# Nanobody mutations against a Neisseriales DUF4936 domain-containing protein

Target, the DUF4936 domain-containing protein (possibly a single domain of it): MTHSLYLYYQVAVPDARLYQTVQALQQELCARCGVSARLLRRRDDPTTWMEVYEGIADDAVFAATLAEAEQRHSIAALSGPRHAEWFQPLDEAGPEP

Starting nanobody, numbered sequentially along the chain: QVQLQESGGGLVQAGGSLRLSCAASGTTSSDYNAGWYRQAPGKERELVASILSNGRTNYADSVKGRFTISRDNAKNTVYLQMNSLKPEDTAVYYCAVAVLVNKDYLEIEAYWGQGTQVTVSS

Co-folded model of the target and the binder:
């Protein structure tokens, strides 16, 4: 079973450095952790960005890797405060393999 | 064409306070997001505080509890109140605003001020 991480923040003023930095961060995490990643913007609010990471096999390892990479890229200086929400698949009662 | 004029910078002793102002001209709309950024010598420009058109605020961790961003829509002005200043707050401070110029394509234009120097002596 793998988990997903939804990471969002408010981009009050656009900055091309932020987009480039998130792309580099996501490419790194995909390569190091085997996750898939997307970068989304709220449909009705162009200031809300969401980074999506899926296929997380070990939450503690991924969280540590993400935190280290965020620090090295100084991403919070560009994005502002980052809000993370962890999700797991809804289990279907009684499905057999 | 939105133009931004920062004011309120200067030299202050550690522990002191300053209030930065950013007056926006070229628009009468208050429907914009704004932010204060800073750049210390040899460092990348970083977000200090932001305020959305709906009033929601965000702060860099390094300034939380010490700095307050606010806006006065009647004066079309954004403020940064800086309390308990530290030498590490020394930087050029820039105001920026973002205006939604095309709702159909969600097109945003960003405008930047020229910067105001804040120097905090120990």
């Amino acid at each position: 079973m793998t988990h997903s991480l939804y990471l969002y923040y408010q981009v009050a003023v656009p900055d091309a450095r932020l987009y480039q930095t998130v792309q580099a961060l996501q490419q790194e995490l995909c390569a190091r952790c085997g996750v898939s990643a997307r970068l989304l913007r709220r449909r009705d609010d162009p200031t809300t960005w969401m980074e999506v990471y899926e296929g997380i096999a070990d939450d503690a390892v991924f969280a540590a890797t993400l935190a280290e990479a965020e620090q090295r890229h100084s991403i919070a200086a560009l994005s502002g405060p980052r809000h993370a929400e962890w999700f797991q698949p809804l289990d279907e009662a009684g499905p057999e393999p | 064409q939105v133009q931004l004029q920062e004011s309120g910078g200067g030299l202050v002793q550690a522990g002191g306070s300053l209030r930065l102002s950013c007056a926006a001209s070229g628009t009468t709309s208050s429907d914009y997001n704004a932010g204060w950024y800073r750049q210390a010598p040899g460092k990348e420009r970083e977000l200090v505080a932001s305020i959305l058109s709906n009033g929601r605020t965000n702060y860099a961790d390094s300034v939380k509890g010490r700095f307050t961003i606010s806006r006065d829509n009647a004066k079309n002005t954004v403020y940064l109140q800086m309390n308990s200043l530290k030498p590490e707050d020394t930087a050029v401070y820039y105001c920026a605003v973002a205006v939604l110029v095309n709702k159909d394509y969600l097109e945003i234009e960003a405008y930047w001020g020229q910067g105001t120097q804040v120097t905090v002596s120990s």

All structures and binding changes here came from computational predictions for each variant, not from measurements.

## A110I

Replacing A110 in the binder's CDR3 with isoleucine was predicted to weaken binding sharply. The alanine had only grazed target V13 and P14, and with isoleucine the model could not place the nanobody reliably. There may have been too little room for a branched side chain, so the starting design remained the incumbent, the best design so far.

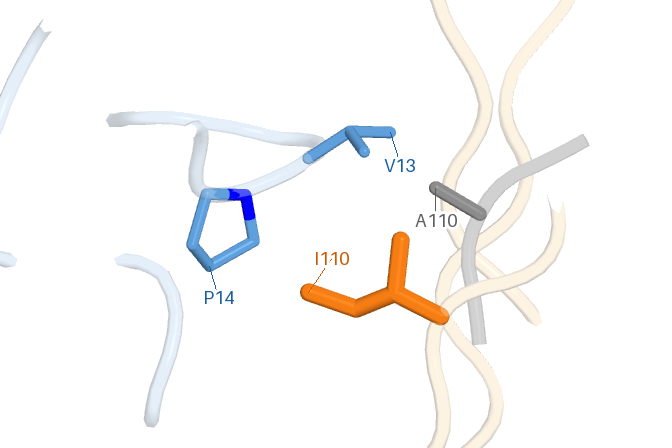
A110I beside target V13 and P14, with the old side chain in gray, the new one in orange and target residues in blue. Throughout, dashed lines are the polar contacts of just the one model drawn; the description keeps to bonds found in a majority of the models.

## G35S, L106D and I108Y

G35S in CDR1, together with L106D and I108Y in CDR3, was predicted to strengthen binding, and all three were carried forward. G35 had brushed target V13, and serine brushed target A12 as well. D106 lay against target P46 as leucine had, while Y108 only skimmed target P14 and P46, where isoleucine had packed.

Elsewhere, binder L52 gained packing on target T47, and binder Y37 lost its packing on target V13. These mixed changes did not clearly explain the gain, and no single mutation could be credited.

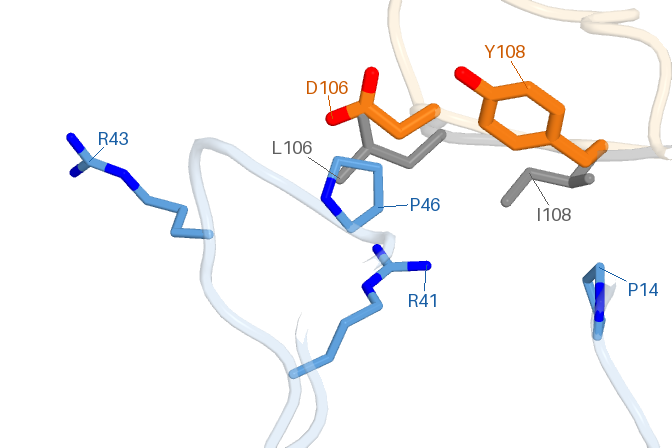
L106D and I108Y with target P14, R41, R43 and P46.

## S35R

Arginine at CDR1 position 35 was strongly disfavored by the calculation. Serine had sat lightly against target A12 and V13, whereas the variant had no trustworthy bound arrangement. A long, charged side chain was probably hard to accommodate beside these small nonpolar residues, and the incumbent kept S35.

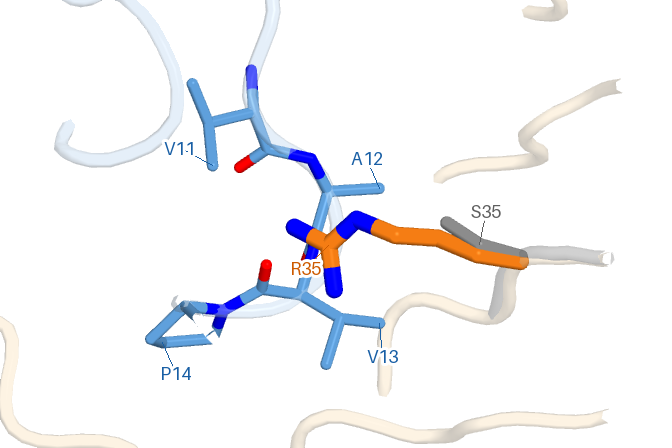
S35R laid onto the earlier design's pose, near target V11, A12, V13 and P14.

## N33Q, S50I and V97Y

The modelled interaction got much weaker with N33Q in CDR1, S50I in CDR2 and V97Y in CDR3, and the set was dropped. Binder N33 had packed on target A12 and hydrogen-bonded to its backbone. Binder S50 had been in slight contact with target A12, and binder V97 with target V13.

No convincing complex emerged. All three replacements added bulk around the same target loop, which suggested crowding without showing which one was responsible.

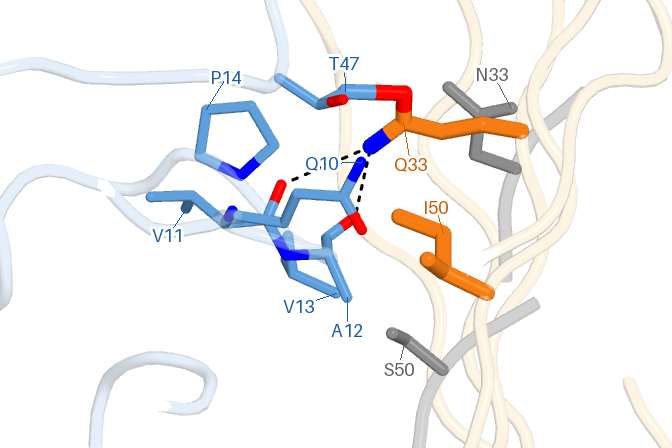
N33Q and S50I beside the target loop from Q10 to P14 and target T47.

## N33D, S35G and R56D

Combining N33D and S35G in CDR1 with R56D in CDR2 gave a variant predicted to bind far more weakly, so the incumbent stood. Its placement on the target was uncertain.

Aspartate resembles asparagine in shape but lacks the amide that can donate a hydrogen bond, which may have mattered beside the backbone of target A12. Glycine removed the serine side chain near target A12 and V13, and R56D reversed a charge at a position with no consistent target contact. Their effects could not be separated.

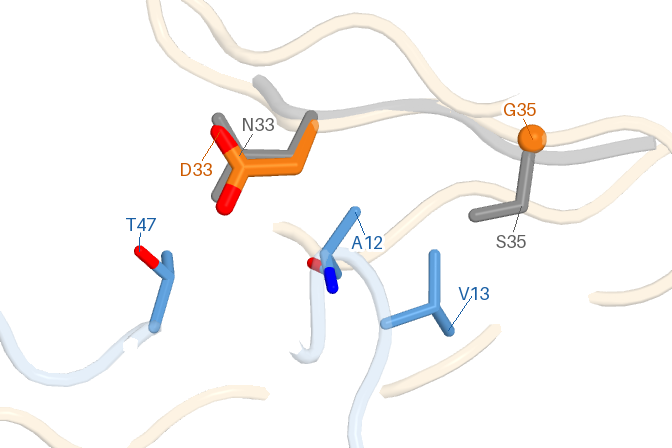
N33D and S35G laid onto the earlier design's pose, with target A12, V13 and T47.

## L52F

L52F in CDR2 was predicted to strengthen binding greatly, and this variant became the incumbent. Leucine had packed against target A12 and T47. Phenylalanine kept both contacts and extended them to target Q10 and V11, on the strand and loop leading into A12.

The broad aromatic ring probably covered this surface more completely than leucine could. Because the mutation was made alone, the gain could be assigned to it.

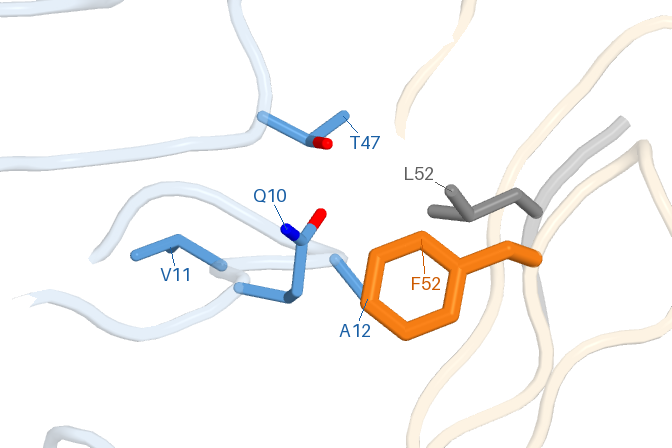
L52F with target Q10, V11, A12 and T47.

## S50F, R56A and A98F

The calculation heavily disfavored S50F and R56A in CDR2 combined with A98F in CDR3, and none was kept. In the incumbent, binder S50 grazed target A12, binder R56 now rested on target Q10, and binder A98 packed on target V13.

The model found no dependable binding position for the variant. Two new rings may have crowded the target loop, or shortening R56 may have removed useful support.

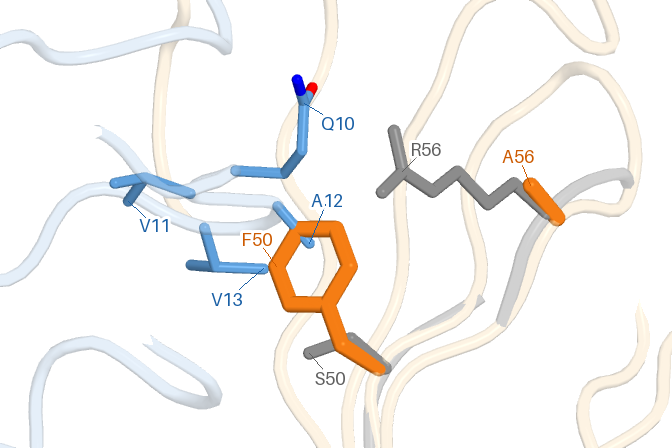
S50F and R56A laid onto the earlier design's pose, near target Q10, V11, A12 and V13.

## N33L

On its own, N33L in CDR1 was predicted to weaken binding severely and was discarded. Asparagine had packed on target A12, but with leucine the complex could not be modelled with confidence.

The incumbent no longer showed the hydrogen bond from binder N33 to the backbone of target A12, so losing that bond was not a sufficient explanation. Asparagine's compact shape and polarity may both have suited the site.

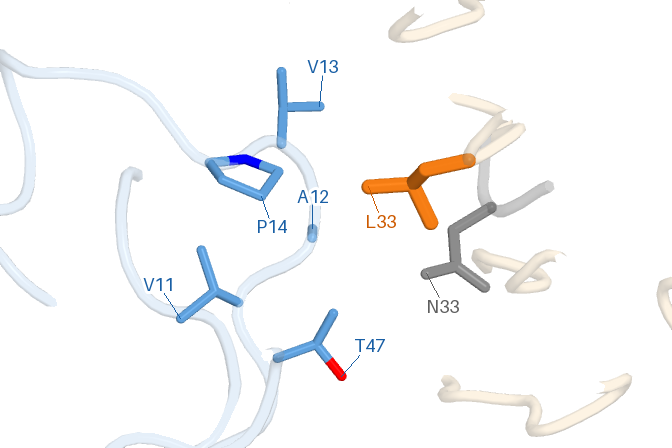
N33L among target V11, A12, V13, P14 and T47.

## N33Y

With tyrosine at the same CDR1 position, the modelled interaction again got much weaker. The asparagine's packing on target A12 gave way to an ill-defined complex. A large ring apparently could not stand in for the small amide, even with a polar hydroxyl, and N33 stayed.

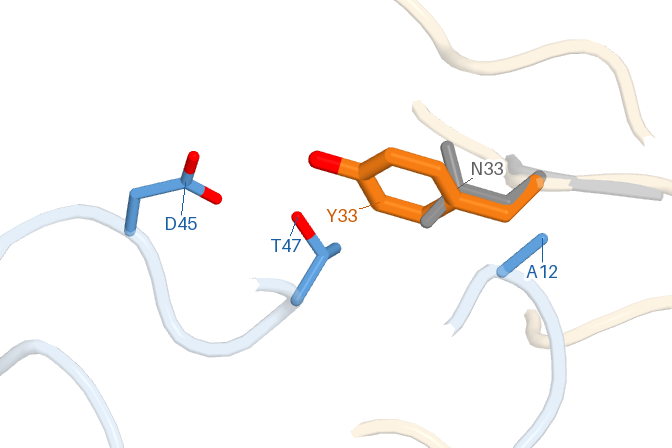
N33Y laid onto the earlier design's pose, with target A12, D45 and T47.

## S35L, Y59N and A98S

A variant carrying S35L in CDR1, Y59N in CDR2 and A98S in CDR3 was predicted to bind much more weakly and was set aside. Binder S35 had lightly touched target A12 and V13, binder Y59 had skimmed target P81, and binder A98 had packed on target V13.

The new complex was too uncertain to interpret. Extra bulk at position 35 or a polar hydroxyl beside the target's valine could each have hurt, and a role for Y59N could not be excluded.

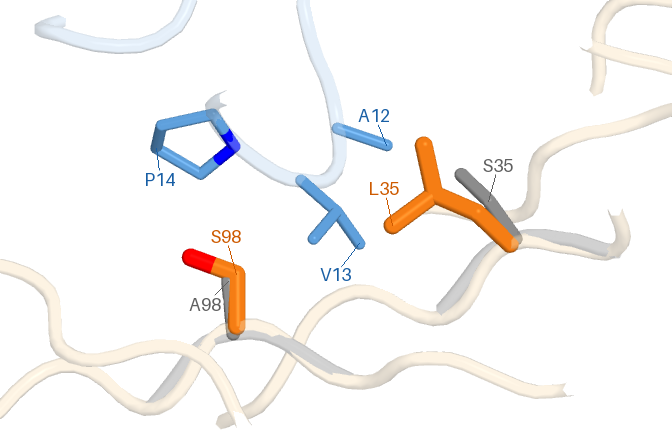
A98S and S35L laid onto the earlier design's pose, beside target A12, V13 and P14.

## A34M

A34M in CDR1 was predicted to weaken binding, and the incumbent retained alanine. Both residues made only marginal contact with target A12 and V13, so the longer side chain added no packing across the interface. The contacts did not explain the loss.

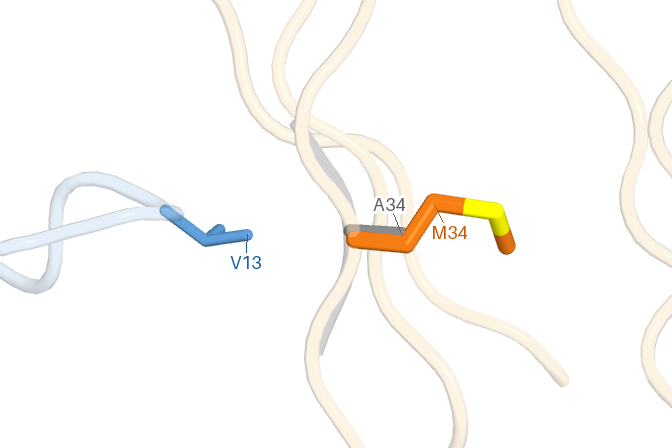
A34M near target V13.

## S35Y

Tyrosine at CDR1 position 35 was strongly disfavored by the calculation and was not adopted. Where serine had just reached target A12 and V13, the ring left the model unsure how the two proteins met. As with arginine, the likely problem was limited space against the target loop.

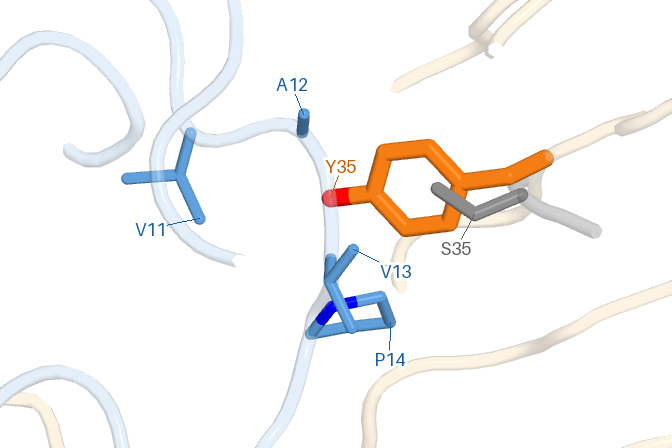
S35Y with target V11, A12, V13 and P14.

## S35E

The modelled interaction got far weaker when binder S35 became glutamate, so serine stayed. This time a bound structure was obtained, with E35 packed on target A12 and V13, which serine had only brushed.

Closer contact was therefore no guarantee of a better prediction. Pressing a carboxylate against nonpolar side chains probably cost it favorable contact with water and offered no charged partner in return.

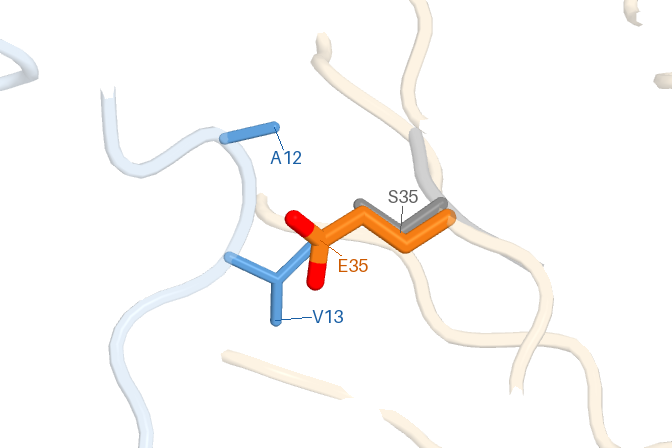
S35E beside target A12 and V13.

## N58Q

With N58Q in CDR2, the nanobody was predicted to bind more tightly, and the mutation joined the incumbent. Asparagine had packed on target P81. Glutamine preserved that contact and added a hydrogen bond to the backbone of target Q10.

The two side chains end in the same amide, but glutamine is one methylene longer. That extra reach probably let it bridge the target's P81 loop and Q10 strand.

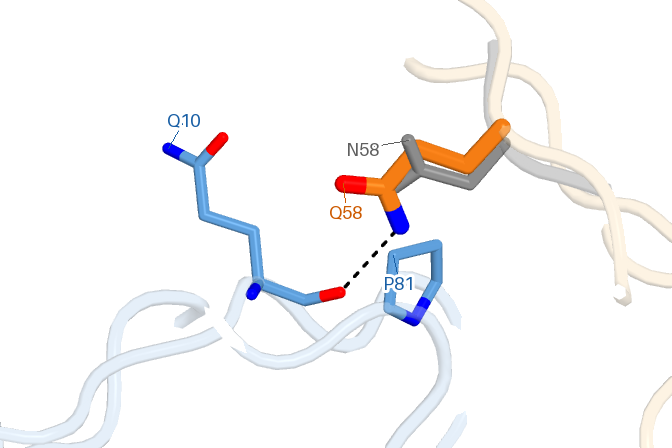
N58Q with target Q10 and P81.

## F52E, Y108K and A110Y

F52E in CDR2, with Y108K and A110Y in CDR3, was predicted to weaken binding drastically, leaving the incumbent unchanged. Binder F52 had covered target Q10, V11, A12 and T47, binder Y108 now packed on target P46, and binder A110 grazed target V13.

No reliable complex was predicted. The variant traded two packing rings for charged side chains and enlarged position 110, where isoleucine had already fared badly. Any of these changes could have contributed.

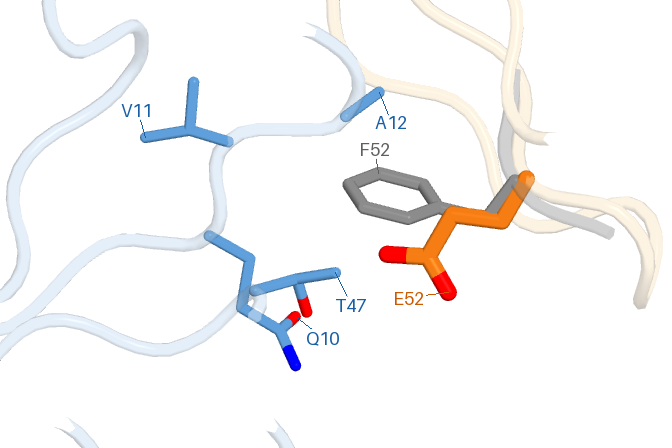
F52E laid onto the earlier design's pose, with target Q10, V11, A12 and T47.

## S35P

Proline at CDR1 position 35 made the modelled interaction much weaker and was rejected. In the current incumbent, serine packed on target V13, and proline packed on both that residue and target A12. Binder N33 regained its hydrogen bond to the backbone of target A12, and binder Y108 added packing on target P14.

However, the binder's framework residue Y37 lost its hydrogen bonds to the backbone of target V13 and D15, along with its packing on D15. Proline restricts the backbone and has no amide hydrogen, so it may have distorted the strand leading to Y37, at a cost that outweighed the new contacts.

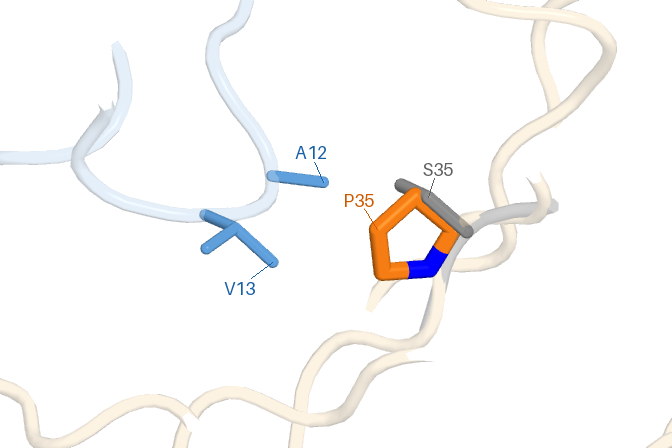
S35P beside target A12 and V13.

## S35Y, I51L and Y108K

The combination of S35Y in CDR1, I51L in CDR2 and Y108K in CDR3 was predicted to bind far more weakly and was not carried forward. Binder S35 and Y108 had packed on target V13 and P46 respectively, while binder I51 had only skirted target A12.

The model could not settle on a binding arrangement. S35Y alone had been strongly disfavored in an earlier incumbent, so this step revealed little about the other two mutations.

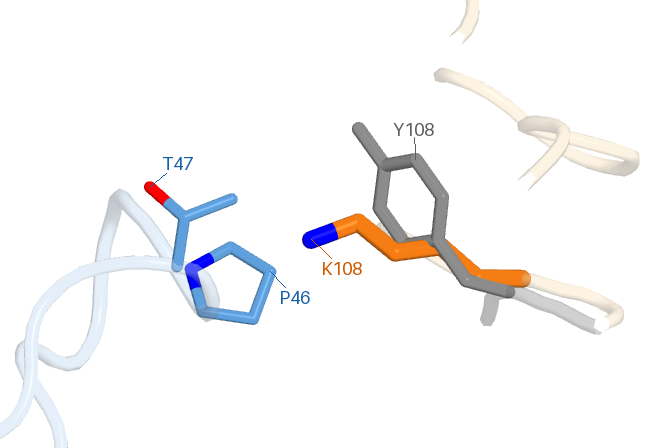
Y108K laid onto the earlier design's pose, near target P46 and T47.

## A96F

A96F, at the base of CDR3, was heavily disfavored by the calculation, and the incumbent was retained. Alanine's methyl group had packed on target V13, whereas the phenylalanine variant yielded no credible complex. The ring probably intruded into the space that the target's valine needed.

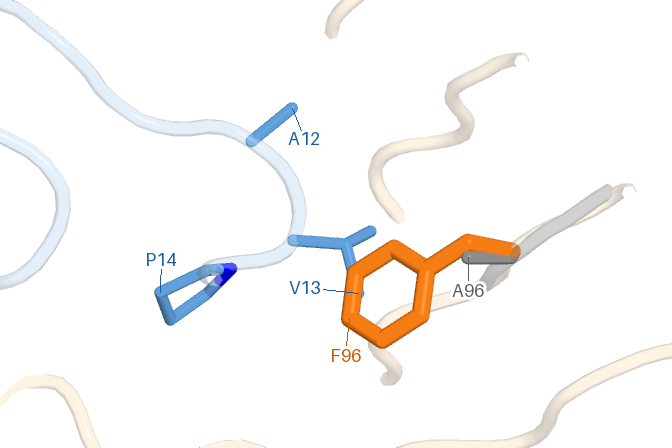
A96F laid onto the earlier design's pose, with target A12, V13 and P14.

## The resulting design

The best design carried G35S, L52F, N58Q, L106D and I108Y. It was predicted to bind far more tightly than the starting nanobody, and its interface was modelled with confidence.

Final sequence: QVQLQESGGGLVQAGGSLRLSCAASGTTSSDYNASWYRQAPGKERELVASIFSNGRTQYADSVKGRFTISRDNAKNTVYLQMNSLKPEDTAVYYCAVAVLVNKDYDEYEAYWGQGTQVTVSS

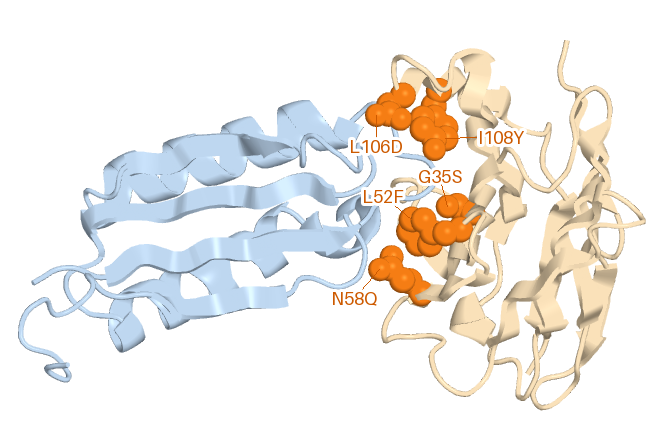
The whole final complex, with the target in pale blue, the binder in pale orange and side chains that differ from the start as orange spheres.

## What the predictions favor against this target

The predictions favored small binder side chains around target A12 and V13: asparagine at 33, serine at 35, and alanine at 34, 96, 98 and 110. Added reach was favored in CDR2, with an aromatic ring at 52 covering target Q10, V11, A12 and T47, and glutamine at 58 linking the backbone of target Q10 with target P81. Binder R56 also hydrogen-bonded to target Q10, and binder D106 and Y108 packed on target P46, though their individual contributions were not isolated.

The binder's framework supplied polar contacts that were never mutated. Y37 hydrogen-bonded to the backbone of target V13 and D15, E44 formed a salt bridge with target R17, and R45 formed one with target D15. R45 also hydrogen-bonded to target R17 through backbone, despite their nearby like charges. Binder L47 paired backbone to backbone with target A77, while binder E46 packed on that residue and binder W112 on target D15.

The calculations argued against leucine or tyrosine at binder position 33, against charge, a large ring or proline at 35, and against added bulk at 34, 96 or 110. Overall, they favored leaving room for the target's A12–V13 loop and extending contact beside it, toward target Q10.